Designing a minibinder against ribosomal RNA large subunit methyltransferase H

The target was ribosomal RNA large subunit methyltransferase H from Actinomycetota.

Target sequence: MAARVDLLAVGSLHRDLSPAARHYLDLLRPLMTVRVREIKEVSLRGRAEAEVLREEGRRLLAAWPQAPVVFALAADGEALDSETFAKRLQLAFERGGAGFVIGGSLGMAADVRARASDVLSLSAFTLPHQLARVVLLEQLFRAGKILRGEPYHH

Starting binder sequence: SFFSEIKDPLLRKLLSNLADLASQGKFADADAAIEKESKKFPTEAKRKAFVQAGRILVNSYRPQKAQ

The predicted pose of the binder on its target:
Amino acid sequence: MAARVDLLAVGSLHRDLSPAARHYLDLLRPLMTVRVREIKEVSLRGRAEAEVLREEGRRLLAAWPQAPVVFALAADGEALDSETFAKRLQLAFERGGAGFVIGGSLGMAADVRARASDVLSLSAFTLPHQLARVVLLEQLFRAGKILRGEPYHH
Amino acid sequence: SFFSEIKDPLLRKLLSNLADLASQGKFADADAAIEKESKKFPTEAKRKAFVQAGRILVNSYRPQKAQ
């Protein structure tokens, strides 16, 4: 049975990052099933930041992954090394799959974070949300190799 | 540019420079800069995070991706 990941993210990738995302999605194919869903980002033009966060939050909640365990990614989340991340992913797979939610340029609203099973950090930096998506895909690939007992060396 | 979302000014500058090198096909220079410039960060956690983000960014420009 293939492991299942549902990735929900705000916005489409910048064209400079699309090849990297495609590369890791290709590498992930034999390790897990990854489905990516994008919600449309809300423009900051003529809007307060709180309004953008609230509306993107509504869109994220409306499209929420059906997986039994859903992780939100945020810079202030729980920092995990690759081995610990792989174990958390395995536990989620044992329960029927994992979801990941990445907010927009302003992050995500508090009610979105509260809906998640856990809030994780995959970097010591606050990364742009588009780069964070590619970092997640790379970390999922590393976790998939760890779970199969394969060395990661690329 | 999504680099404007990077709040850490050193990270923003260094990742932008790596993207410039990689977009010109200067991959050896970019790889060397990742290692050299990582030493500017004060913690191991930040150094590792920079190296990871830098490698991902530079590799997005390579015509062939190594496994």

All structures and effects on binding described here were computed from a model of the interface, and none was measured.

1. Isoleucine in place of the binder's Leu11, with tyrosine in place of Ser60, gave a far poorer predicted binder than the start. Leu11, in helix 1, had rested against target Phe125, while Ser60, in helix 3, had hydrogen-bonded to the target's Asp16 backbone beside Ala20. Tyrosine may have been too bulky there, but the candidate could not be placed reliably.

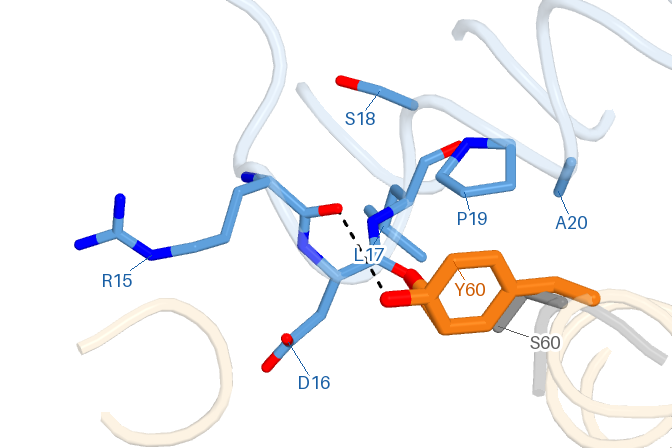
Tyrosine (orange) in place of binder Ser60 (gray), with target residues Arg15 through Ala20 in blue. The close-ups each come from a single predicted structure, whose polar contacts are dashed; some don't hold up in repeat predictions, and the text doesn't count them.

2. Lysine in place of Leu11 and isoleucine in place of Tyr61 were strongly disfavored by the calculation. Leu11 had contacted target Phe125, and Tyr61, in helix 3, had hydrogen-bonded to target Asp16. No dependable pose emerged, although lysine would bring charge to a nonpolar contact and isoleucine's side chain cannot hydrogen-bond.

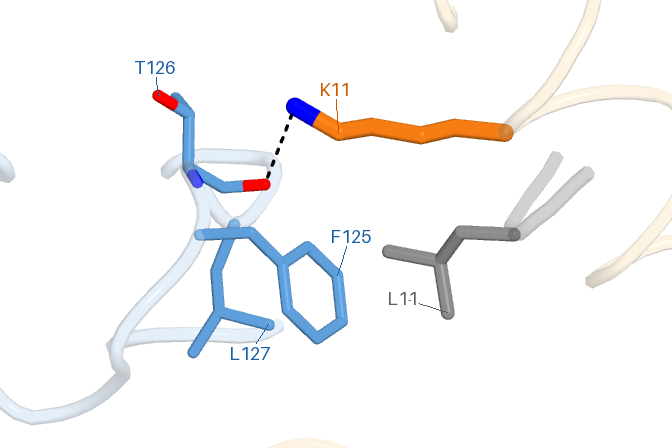
Lysine in place of Leu11, with target Phe125, Thr126 and Leu127.

3. With leucine in place of Ala49 and arginine in place of Ser60, the candidate was far inferior by the score. These small helix 3 residues had fitted against the target, Ala49 at Ala124 and Phe125, and Ser60 at Asp16 and Ala20. Crowding was a plausible cause, though the new complex was too uncertain to show it.

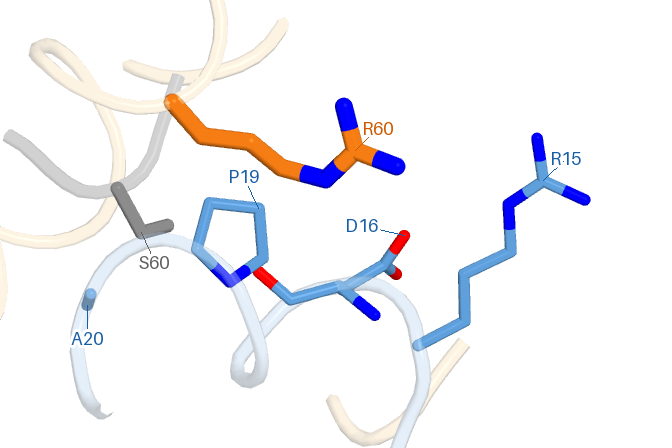
Arginine in place of Ser60, with target Arg15, Asp16, Pro19 and Ala20.

4. Histidine in place of Glu5, plus proline in place of Ala49, was predicted to impair binding severely. Glu5, in the binder's opening loop, had touched the target's Ser105 and Pro128 and hydrogen-bonded to its His129. Proline may have distorted helix 3 beside target Phe125, but the model settled on no trustworthy arrangement.

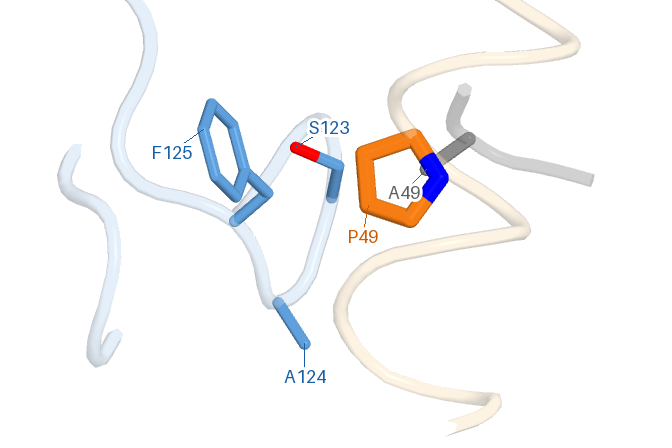
Proline in place of Ala49, with target Ser123, Ala124 and Phe125.

5. Threonine in place of Glu5 and alanine in place of Lys65 left predicted binding about the same. Thr5 kept contact with target Pro128 without the hydrogen bond to His129, suggesting that bond was dispensable. Lys65, late in helix 3, had only grazed target His23. Neither replacement was kept.

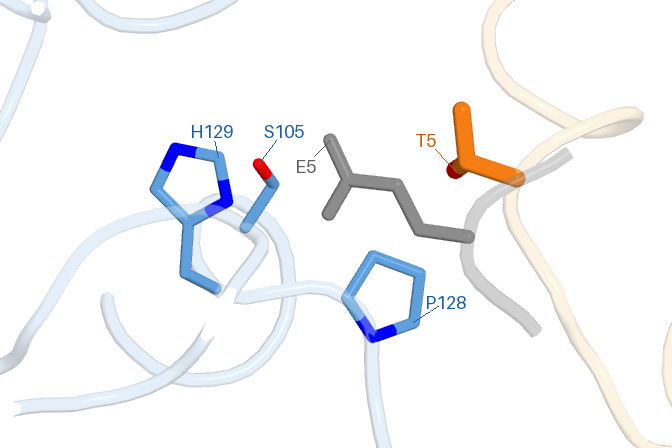
Threonine in place of Glu5, with target Ser105, Pro128 and His129.

6. Aspartate in place of Glu35 and arginine in place of Gln67 were roughly neutral by the score and were not adopted. Position 35, in helix 2, had no lasting target contact in either form. At the binder's tip, only a faint touch on target His23 and Leu27 was lost.

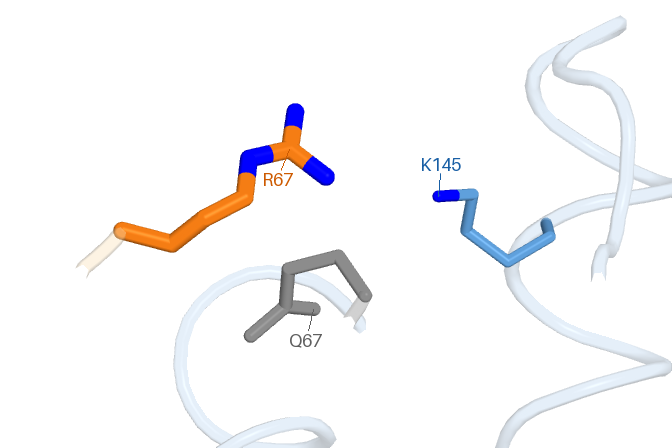
Arginine in place of Gln67, with target Lys145 and the old binder superimposed on the new pose.

7. The calculation disfavored aspartate in place of Glu5 combined with isoleucine in place of Leu11. The original residues had met target Pro128 and Phe125, respectively. Both replacements preserved chemical character, so reach or branching may have mattered, but the modelled contacts were too uncertain to explain the result.

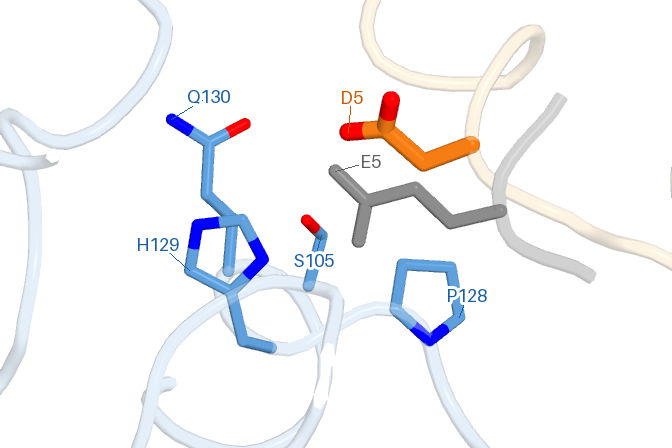
Aspartate in place of Glu5, with target Ser105, Pro128, His129 and Gln130.

8. Asparagine in place of Gln24 and tyrosine in place of Ala53 made a poorer predicted binder. Position 24, in helix 1, stayed out of the interface. Ala53, in helix 3, had just brushed target Leu131, whereas tyrosine reached the target's Phe125, Leu127 and Val135 and hydrogen-bonded to its Ser123. These added contacts did not explain the decline.

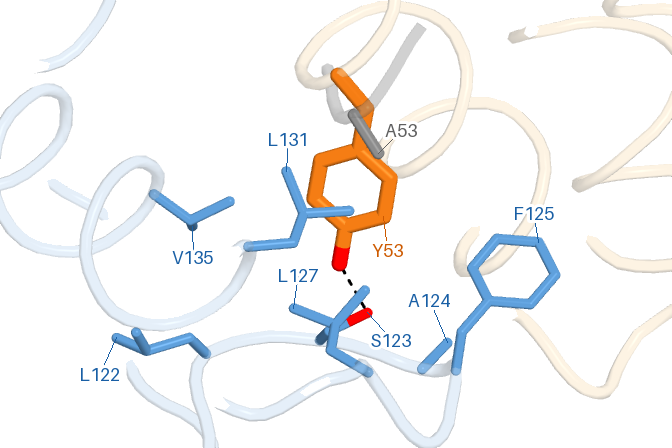
Tyrosine in place of Ala53, with target Ser123, Phe125, Leu127, Leu131 and Val135.

9. Valine in place of Leu11, together with methionine in place of Leu15, was inferior by the score. In helix 1, Val11 still met target Phe125, and position 15 still only skimmed target Leu131. However, binder Asp8 lost contact with Phe125, and binder Gln52 lost its hydrogen bond to target Glu138, perhaps because the binder sat differently.

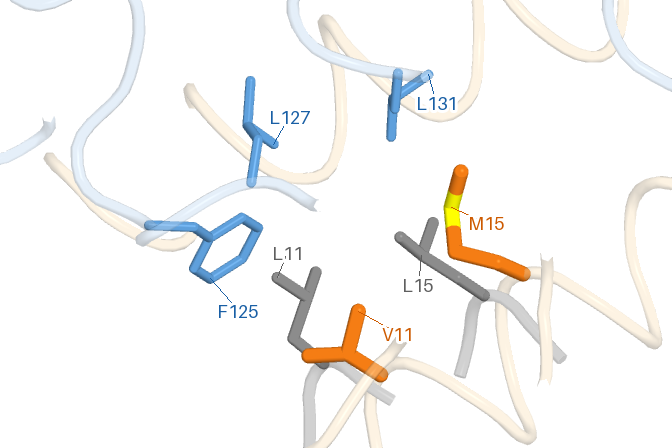
Valine in place of Leu11 and methionine in place of Leu15, with target Phe125, Leu127 and Leu131.

10. Tyrosine in place of both Leu15 and Gln67 was predicted to impair binding, so the start remained the incumbent. Leu15 had made marginal contact with target Leu131, and Gln67 with target His23 and Leu27. Without a credible pose for the candidate, the cause stayed unclear.

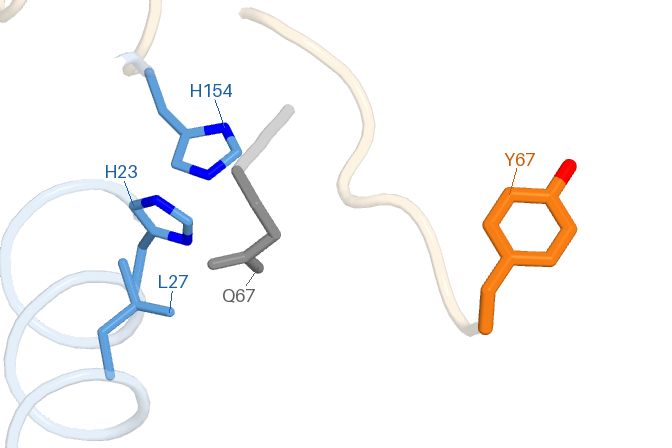
Tyrosine in place of Gln67, superimposed on the earlier pose, with target His23, Leu27 and His154.

11. Proline in place of Lys7 and leucine in place of Ala53 gave a far better predicted binder, which became the incumbent. In the opening loop, Lys7 had lacked a stable partner, whereas Pro7 lay against target Thr126. Leu53 extended to target Phe125, Leu127 and Leu131, a hydrophobic patch that alanine had hardly reached. Filling that patch, stiffening the loop, or both could have accounted for the gain.

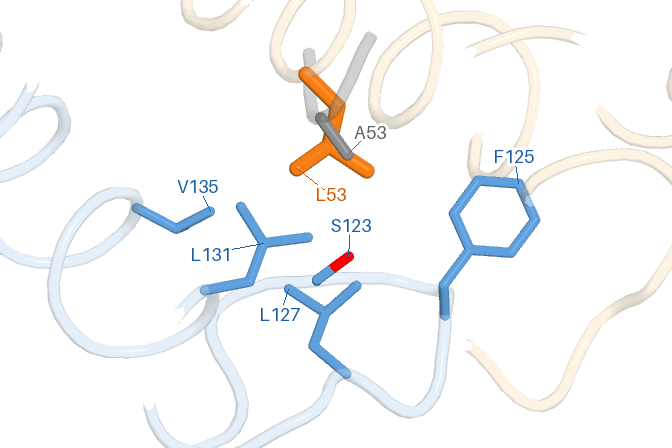
Leucine in place of Ala53, with target Phe125, Leu127, Leu131 and Val135.

12. Aspartate in place of Gln52 and lysine in place of Ile56 were far inferior to the new incumbent by the score. On helix 3, Gln52 had hydrogen-bonded to target Glu138, and Ile56 had covered target Tyr24, Val135 and Glu138. Asp52 formed a salt bridge with target Arg142, and Lys56 with Glu138. Yet Lys56 also lay near the positive Arg142, and binder Leu53 lost target Leu131. Repulsion and the cost of burying charge may have outweighed the salt bridges.

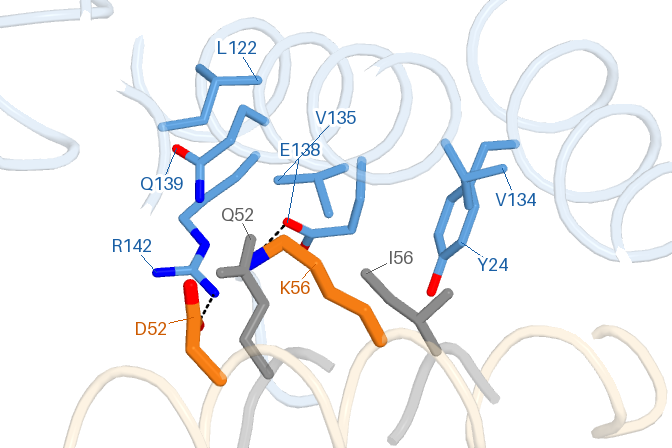
Aspartate in place of Gln52 and lysine in place of Ile56, with target Tyr24, Val135, Glu138 and Arg142.

13. Methionine in place of Ala45, with tyrosine in place of Leu53, was heavily disfavored by the calculation. Ala45, in helix 3, had scarcely reached target Ala124, while Leu53 had nestled against target Phe125, Leu127 and Leu131. The new pose was unreliable. As in candidate 8, tyrosine may have been too large or polar for this patch, though it was never tested alone.

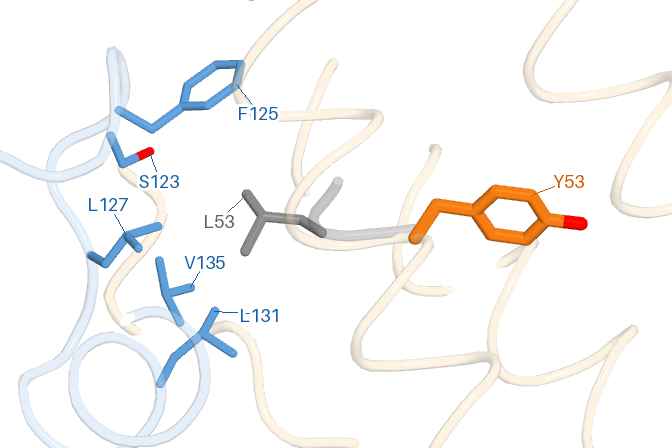
Tyrosine in place of Leu53, superimposed on the earlier pose, with target Phe125, Leu127 and Leu131.

14. Leucine in place of both Asn59 and Tyr61 was predicted to improve binding, and both replacements were carried forward. In the incumbent, neither helix 3 residue had held a steady target contact. Leu59 now leaned on target His23 and Tyr24, whose rings plausibly suited a nonpolar neighbor, and Leu61 met target Asp16. Binder Ser60 also gained hydrogen bonds to the target backbone at Asp16 and Ala20.

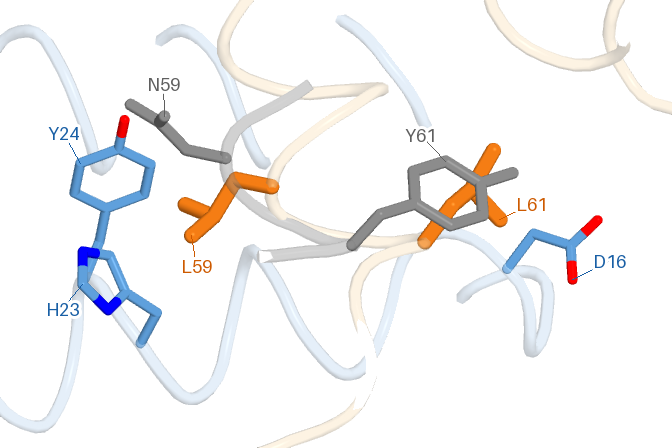
Leucine in place of Asn59 and Tyr61, with target Asp16, His23 and Tyr24.

15. With glutamate in place of Phe2 and histidine in place of Lys65, the candidate was a poorer predicted binder. Glu2 kept the opening loop's contacts with target His14 and Leu17 and added Gln130, while position 65 stayed unengaged. A carboxylate probably suited Leu17 less than a ring did. Elsewhere, binder Ile56 lost target Tyr24, and binder Ser60 lost target Ala20.

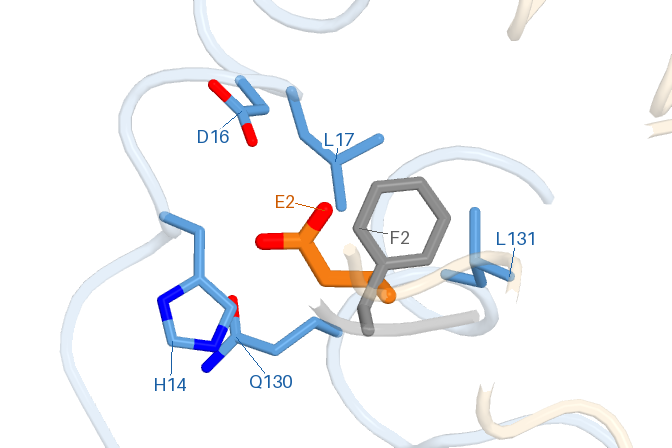
Glutamate in place of Phe2, with target His14, Leu17 and Gln130.

16. Leucine in place of Pro63 and lysine in place of Gln64 were superior by the score and entered the incumbent. Late in helix 3, Pro63 had made no lasting contact, and Gln64 had only brushed target Pro19. Leu63 settled against target Pro19 and His23. Lys64 met Pro19 and formed a salt bridge with target Asp16, despite the target's positive Arg15 nearby. Added packing, charge pairing or a more regular helix could each have helped.

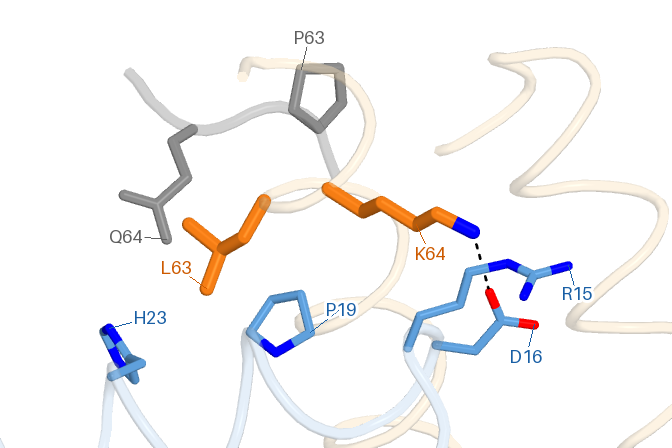
Leucine in place of Pro63 and lysine in place of Gln64, with target Arg15, Asp16, Pro19 and His23 and the old binder superimposed on the new pose.

17. Asparagine in place of Pro7 and valine in place of Ser60 were disfavored by the calculation. Asn7 gave up the contact with target Thr126. Ser60 had hydrogen-bonded to the target backbone at Asp16, Leu17 and Ala20, which valine, lacking a hydroxyl, touched only lightly. Either loss could have been responsible.

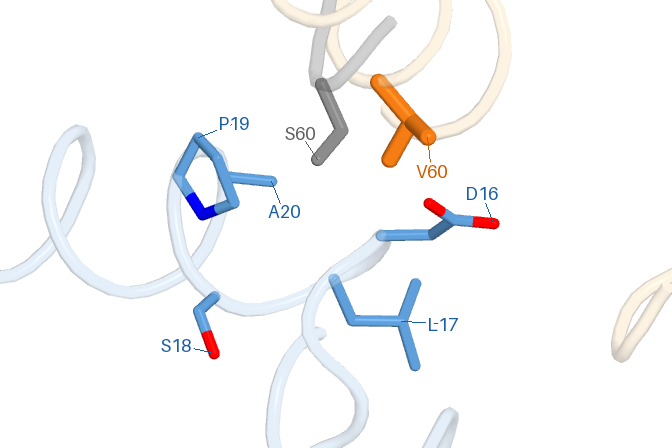
Valine in place of Ser60, with target Asp16 through Ala20.

18. Phenylalanine in place of Ser60 and tyrosine in place of Leu63 were predicted to impair binding greatly. Tyr63 retained target Pro19 and His23 and even hydrogen-bonded to the latter. Phe60, however, lost serine's bonds to the target backbone, and the binder's Phe2, Ile56 and Leu61 also shed contacts. The ring at position 60 may have wedged the surfaces apart.

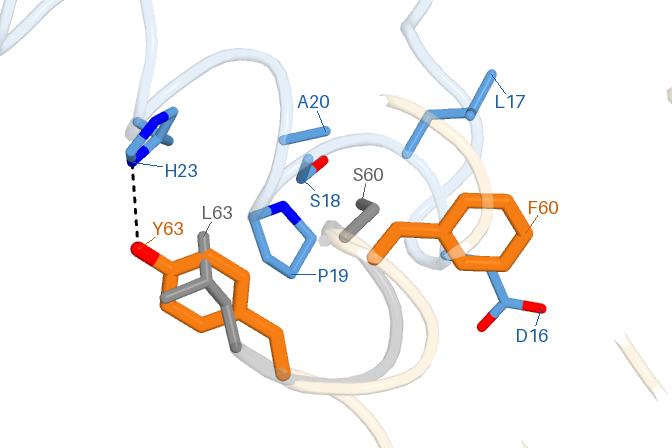
Phenylalanine in place of Ser60 and tyrosine in place of Leu63, with target Asp16, Pro19, Ala20 and His23.

Candidate 16 was the best overall and a far better predicted binder than the start. It carried the replacements Pro7, Leu53, Leu59, Leu61, Leu63 and Lys64.

Final binder sequence: SFFSEIPDPLLRKLLSNLADLASQGKFADADAAIEKESKKFPTEAKRKAFVQLGRILVLSLRLKKAQ

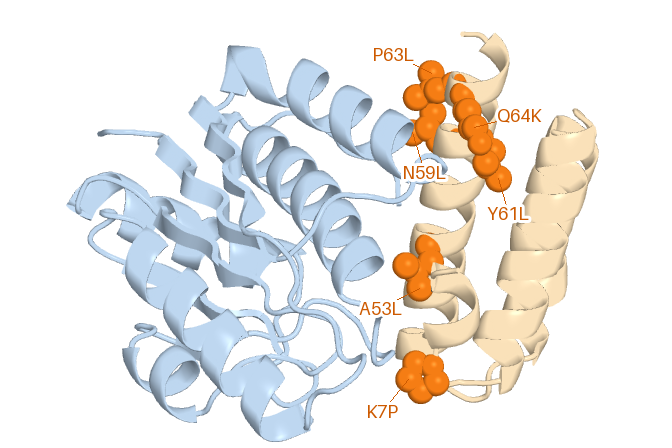
The final complex, with the target pale blue, the binder pale orange and side chains that differ from the start as orange spheres.

The predictions favored nonpolar cover for the target's stretch from Phe125 to Pro128, supplied by binder Ile6, Pro7, Leu11, Phe41, a small Ala49 and an aliphatic Leu53. Beside target Val135 and Glu138, they preferred the binder's hydrophobic Ile56 and neutral, hydrogen-bonding Gln52. Along the target's His14 to Tyr24, they favored an aromatic binder Phe2, the small hydroxyl of Ser60 against the backbone, leucines at 59, 61 and 63, and Lys64 paired with target Asp16.

Candidates were disfavored when they replaced binder Leu11, Ala49 or Ser60, put tyrosine at 53, or brought charge to positions 2, 52 and 56, even when new hydrogen bonds or salt bridges appeared. Because replacements always came in pairs, each single-position preference remained an inference.